# Designing a minibinder for MntR

The target is the transcriptional regulator MntR from Nitrososphaeraceae.

Target sequence: MEDYLEVIYELIQQKGYATTADISKYLNVSSPSVTKMVKKLDENQYLIYEKYRGLRLTIDGINIAKNIREKHSLFAEFLKMIGVEDDVAHLDAEGIEHHLHAQTIEKLENLIILLKKMNPDILKEL

Starting binder: MSKEERKARIRAAIEDIEQAQEMNYKALEELRKEGGEEAEEDIKDTLHEIETEGGMIEGLRRKLAQ

In silico complex, binder last:
């Protein structure tokens, strides 16, 4: 569900529209599965259909997509600062989001923010 | 961006969406072969996607005329 909102947000940012075919390819799921999920997101008011623009995220949908993107960026940046290669850092940041419980992710976010606030350069030395 | 570059991007978007719409027409054809109440719901959803794609194409074609 949240993965769909993030993908739709990215597609619209990159090219101005999103199709179910794009989402299907990006998430590696069937087109019928995408259509069912998009219908559910519409019913829950995370996206709407516009006659000439197609899929658009609501404010709530955008906020969810932005929150996921912000978490991803924070973890990827932290991993890169401690010496993880760029590609690996982005893959592992995604893994953190999918495999850890929300409480653990929140505590890690707070720790990273605190470390950057105390001495932003110390993260580069690890 | 030049006027030609903008129009080229719009034409590429139309082709991309037409390809997506073609995939949905093929999915619709397969769903009609299955039948039943579950397939009828999926048919309605697929028709809605095809209609949405048609609207997107129409909107982009209007922009090409500008």

Every structure and binding outcome here is computed rather than measured.

## Around the target's Tyr17 and strands

Is the binder predicted to be weaker or stronger with M23Q and M56Q? Weaker than its parent, the starting design. In binder helix 1, Gln23 gains a hydrogen bond to the target's Ser31. In helix 2, Gln56 still meets the target's Arg53 and Gly54 but loses methionine's contact with Tyr17, whose ring may prefer a nonpolar neighbour. The binder's Arg62 also loses its hydrogen bond to the target's Tyr52.

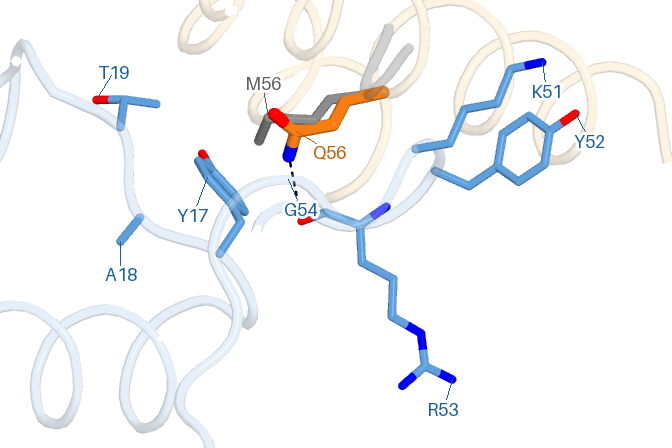
M56Q near the target's Tyr17, Arg53 and Gly54, with the old side chain gray, the new one orange and target residues blue. In every panel, a dashed line is a polar contact in that particular model; the text follows the consensus of the predictions, so the two can differ.

How would you describe the predicted impact of D16N and I17V on binding? Negative, and the mutant cannot be placed reliably. Both parent residues lie against the target's Tyr17, and Asp16 also hydrogen-bonds to it and forms a salt bridge with the target's Lys15. Asparagine lacks that charge and valine is shorter than isoleucine, so either could contribute.

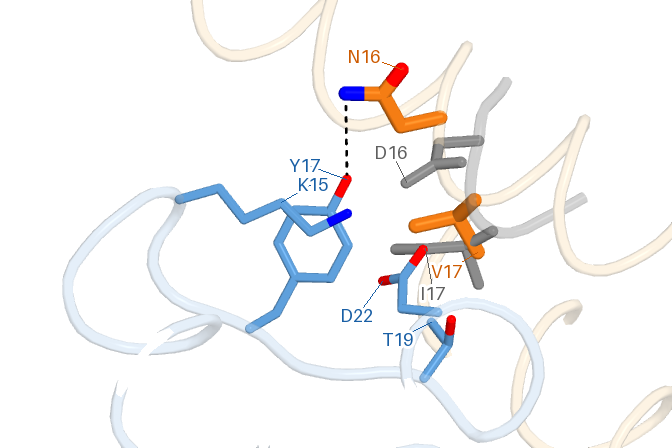
D16N and I17V beside the target's Lys15, Tyr17 and Asp22.

What do I17K and E49I do to the modelled bound state? They destabilise it greatly, leaving its geometry uncertain. Lysine puts a charge where Ile17 meets the target's Tyr17. In binder helix 2, isoleucine cannot reproduce Glu49's hydrogen bond to the target's Tyr49, and its branched shape may fit poorly beside the target's Thr20 and Thr35.

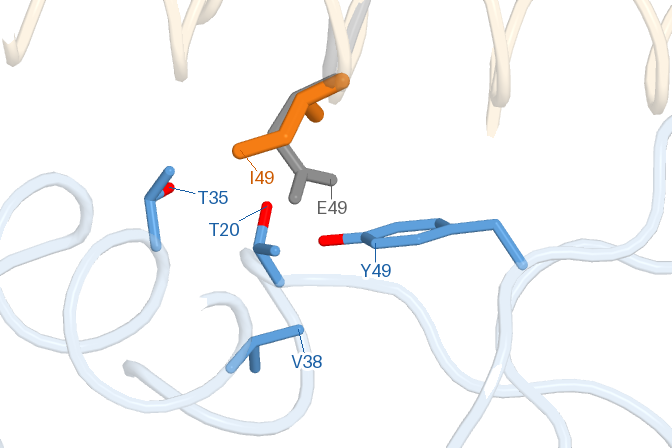
E49I laid onto the parent's pose, near the target's Thr20, Thr35 and Tyr49.

Could T52V and E53L cost the binder some of its grip? Yes, the predicted grip loosens. Val52 keeps threonine's contact with the target's Tyr49 but trades Gly54 for Glu50 and Lys51. Leu53 meets the target's Thr19, where glutamate only grazed Thr20. Despite gains elsewhere, the binder's Glu58 and Arg62 lose contacts with the target's Tyr52, suggesting that helix 2 shifts.

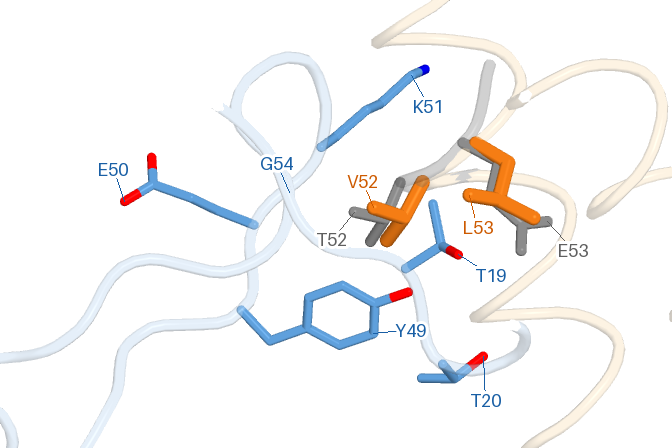
T52V and E53L near the target's Thr19, Thr20, Tyr49 and Gly54.

## Charged contacts and their neighbours

Do E41R and M56I make predicted binding weaker or stronger? Much weaker, with no dependable placement. Arginine turns Glu41's salt bridge to the target's Lys39 into a possible repulsion. Isoleucine is nonpolar like Met56, but may lack the reach to span the target's Tyr17, Arg53 and Gly54.

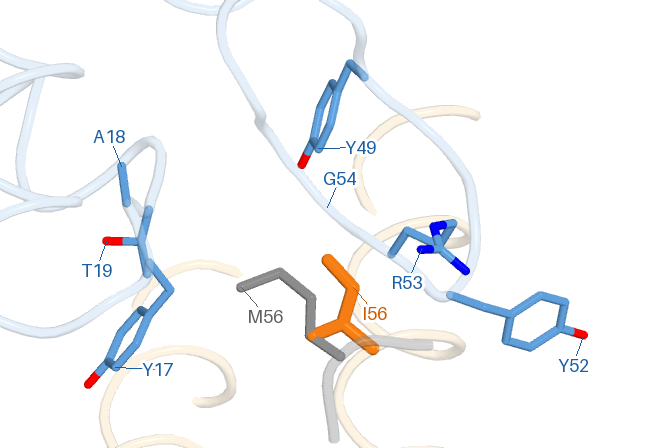
M56I among the target's Tyr17, Arg53 and Gly54.

What impact are D16Y and R62H expected to have on binding? A strongly negative one, and the arrangement of the complex is unclear. A bulky, neutral tyrosine cannot keep Asp16's salt bridge to the target's Lys15. Histidine may be too short to reach the target's Tyr52 as Arg62 does.

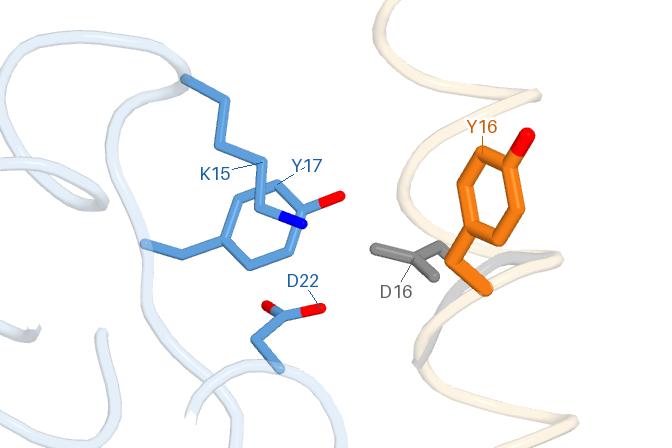
D16Y laid onto the parent's pose, beside the target's Lys15, Tyr17 and Asp22.

How would you characterise the modelled bound state with I17N and E49R? It is greatly destabilised and poorly defined. Asparagine offers the target's Tyr17 less nonpolar surface than isoleucine does. Arginine brings bulk and an opposite charge to Glu49's place among the target's Thr20, Thr35 and Tyr49, with Lys39 nearby. Either change could be responsible.

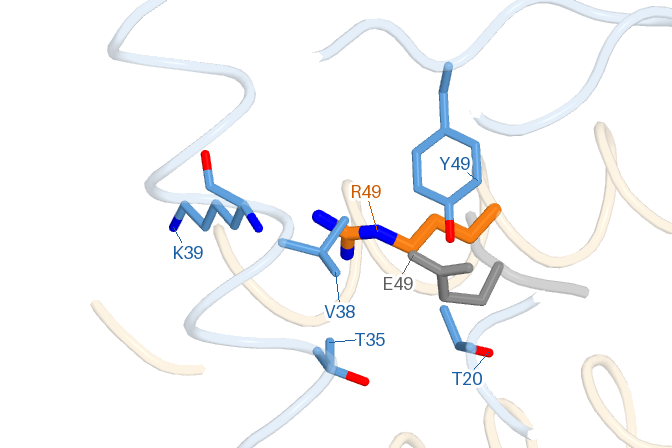
E49R near the target's Thr20, Thr35, Lys39 and Tyr49.

Might E41D and M56E loosen the binder's hold? Yes, the predicted hold is far looser, and the binder's position is in doubt. Aspartate keeps Glu41's charge but has less reach toward the target's Lys39. Glutamate puts a charge where Met56 nestles against the target's Tyr17, Arg53 and Gly54, a site that seems to prefer methionine's flexible, nonpolar chain.

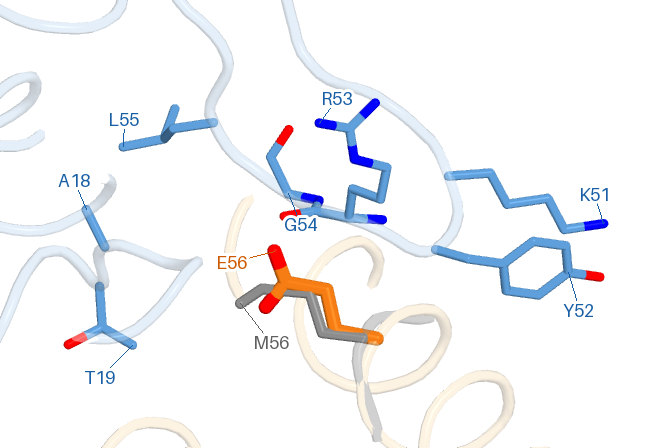
M56E laid onto the parent's pose, near the target's Tyr52, Arg53 and Gly54.

Weaker or stronger, by prediction: the binder with M23Q and D45N? Stronger, and this mutant becomes the parent. In helix 2, Asn45 gives up aspartate's salt bridge with the target's Lys39 and rests against Thr35. Gln23 only brushes the target's Ala21, much as methionine did. These contacts do not explain the gain, and neither substitution can be credited alone.

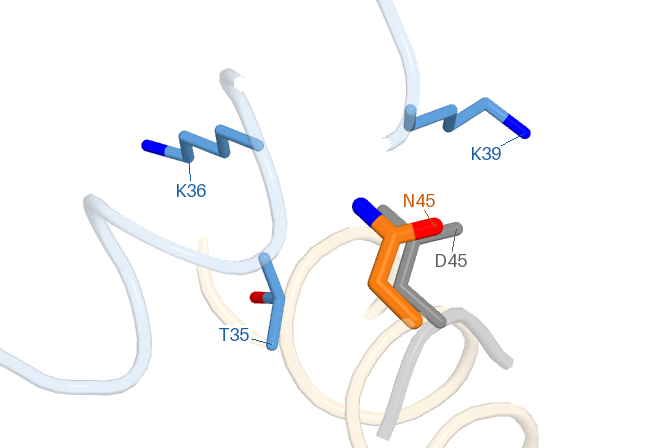
D45N beside the target's Thr35, Lys36 and Lys39.

## Between the target's Thr19, Lys39 and Tyr49

How would you describe the computed effect of I17V and H48E on binding? Negative. Val17 still touches the target's Tyr17, though with a smaller side chain. In helix 2, Glu48 abandons histidine's contact with the target's Tyr49 for a salt bridge to Lys39, which also gains a hydrogen bond from the binder's Asn45. Those polar links may not repay the lost packing.

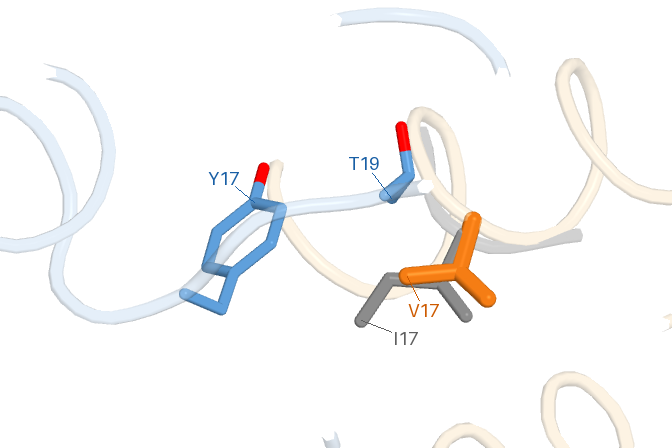
I17V next to the target's Tyr17 and Thr19.

How do N45D and T52L affect the predicted bound state? They destabilise it. Asp45 keeps the contact with the target's Thr35 and restores the salt bridge to Lys39. Leu52 meets the target's Tyr49 and Gly54, just as threonine did, while the binder's Glu49 loses its hydrogen bond to that tyrosine. The loss may matter, and the salt bridge does not rescue the mutant.

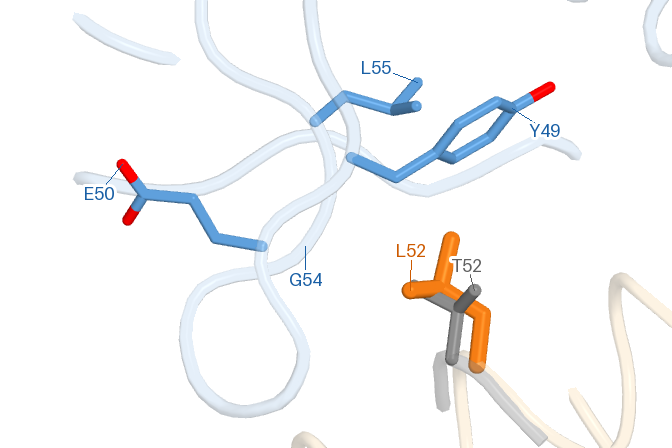
T52L beside the target's Tyr49, Gly54 and Leu55.

Could A20H and D42H cost the binder some grip? Yes, its modelled grip slackens. In helix 1, His20 adds a hydrogen bond to alanine's contact with the target's Thr19 and also reaches Ala21. In helix 2, His42 exchanges a salt bridge with the target's Lys36 for contact with Pro32. The binder's Asp16 stops lying against the target's Tyr17, and its Asn24 loses a hydrogen bond to Thr20, so the larger His20 may displace helix 1.

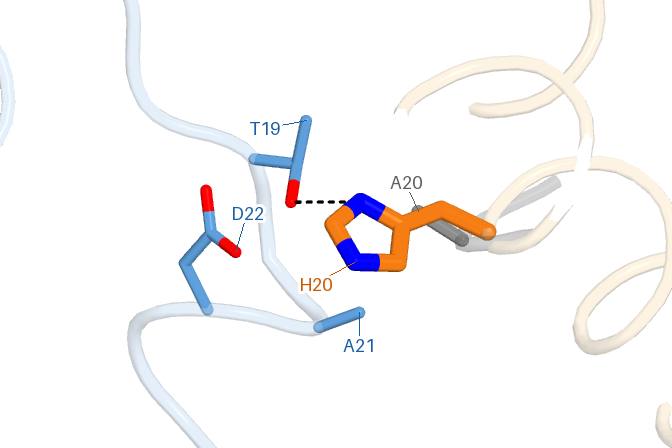
A20H near the target's Thr19, Ala21 and Asp22.

Is binding expected to be weaker or stronger with H48F and E53Q? Far weaker, with no trustworthy model of the complex. Phenylalanine keeps a ring where His48 meets the target's Tyr49, but is larger and has no polar atoms in that ring. Glutamine removes the charge from Glu53, which scarcely reached the target in the starting design. The known contacts do not account for so large a drop.

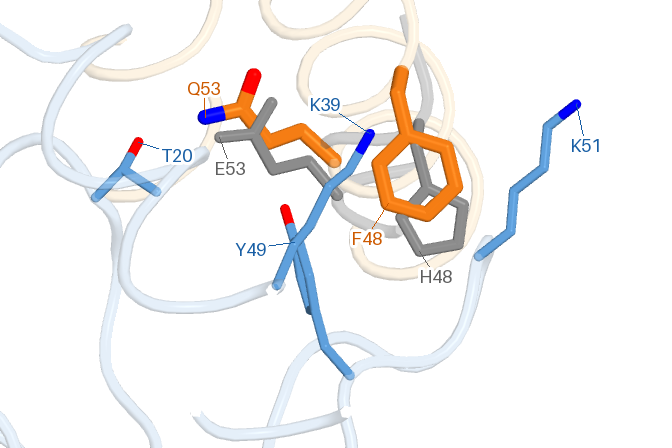
H48F and E53Q near the target's Thr20, Tyr49 and Lys51.

## The target's two tyrosines, Tyr17 and Tyr49

How would you rate the predicted impact of D16E and A20I? Strongly negative. Glu16 keeps aspartate's links to the target's Lys15 and Tyr17, while Ile20 touches the target's Ala21 as well as Thr19. Some hydrogen bonds form elsewhere, but the binder's Asn24, Glu49 and Met56 lose links to the target's Thr20, Tyr49 and Arg53, respectively. The added bulk may push the binder out of position.

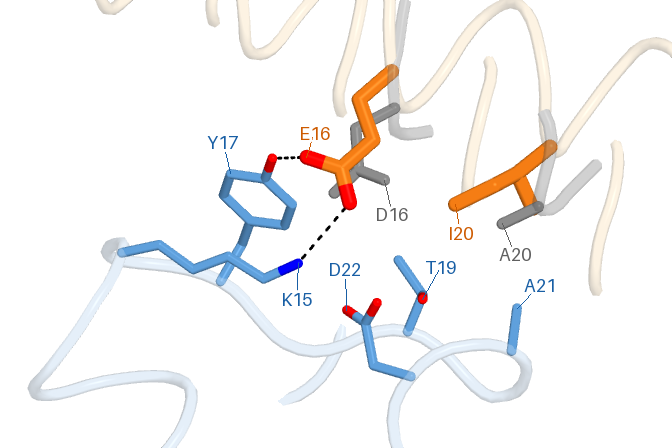
D16E and A20I beside the target's Lys15, Tyr17, Thr19 and Ala21.

What becomes of the computed bound state with A13L and D16E? It is severely destabilised, and the binder cannot be located with confidence. Ala13 and Asp16 both sit against the target's Tyr17, so lengthening them may crowd its ring. Both mutants carrying Glu16 fare poorly, but each also enlarges an alanine.

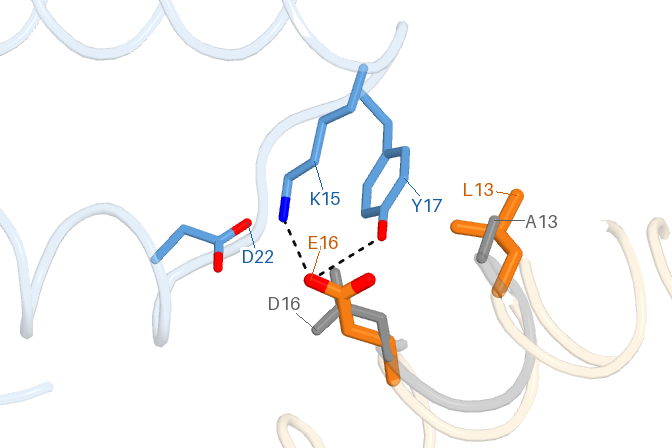
A13L and D16E around the target's Lys15, Tyr17 and Asp22.

Could E49M and T52L weaken the binder's grip? No, the predicted grip tightens, and both substitutions are kept. Met49 retains contact with the target's Thr20 and Thr35 and lies against Tyr49 in place of glutamate's hydrogen bond. Leu52 extends threonine's contacts with the target's Tyr49 and Gly54 to Lys51 and Leu55. The two plausibly form a shared hydrophobic patch, although the binder's Arg62 loses its hydrogen bond to the target's Tyr52. Leu52 did not bring a gain alongside Asp45 and Glu49, so its value may depend on its neighbours.

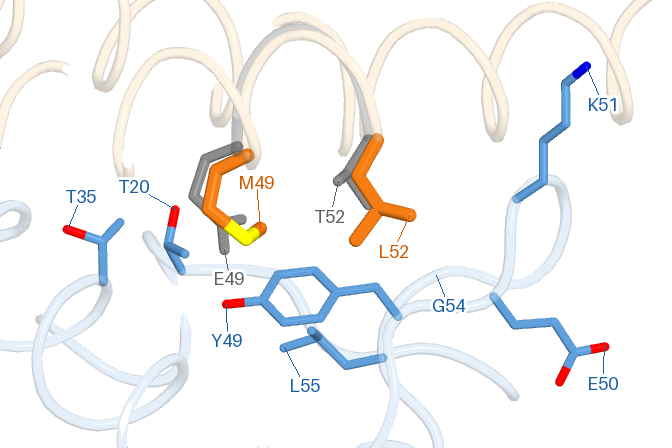
E49M and T52L against the target's Thr20, Thr35, Tyr49 and Leu55.

## What MntR wants from a binder

The best design carries M23Q, D45N, E49M and T52L. It is predicted to bind far better than the starting design, with a confidently modelled interface.

Final binder: MSKEERKARIRAAIEDIEQAQEQNYKALEELRKEGGEEAEEDIKNTLHMIELEGGMIEGLRRKLAQ

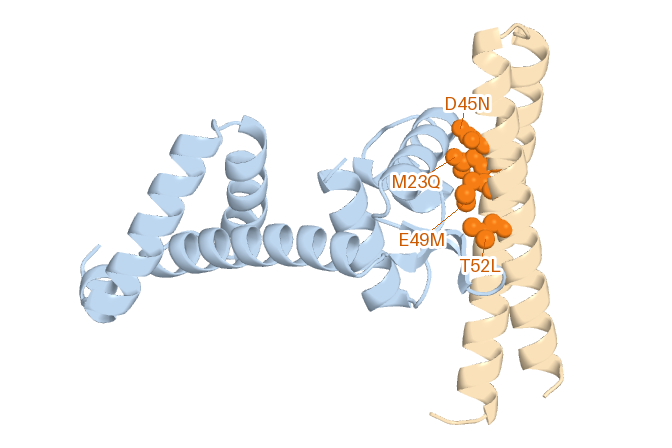
The final complex, with the target pale blue, the binder pale orange and side chains that differ from the start as orange spheres.

Since every mutant changes two residues, preferences at single positions are inferences. On binder helix 2, the predictions favor His48, Met49 and Leu52 around the target's Tyr49, with flexible, nonpolar Met56 reaching the target's Tyr17. Neutral Asn45 and acidic Asp42 suit the target helix that bears Lys36 and Lys39.

On binder helix 1, they favor a close fit around the target's Tyr17 and Thr19: small alanines at 13 and 20, nonpolar Ile17, and a short acid at 16 for the target's Lys15. Gln23 and Asn24 supply hydrogen bonds to the target's Ser31 and Thr20.

The predictions argue against enlarging binder positions 13, 16 or 20, putting smaller or polar residues at 17, replacing Met56, or placing isoleucine or arginine at 49. An extra salt bridge or hydrogen bond is no guarantee of improvement, and the fit around the target's Tyr17 and Tyr49 appears to matter more.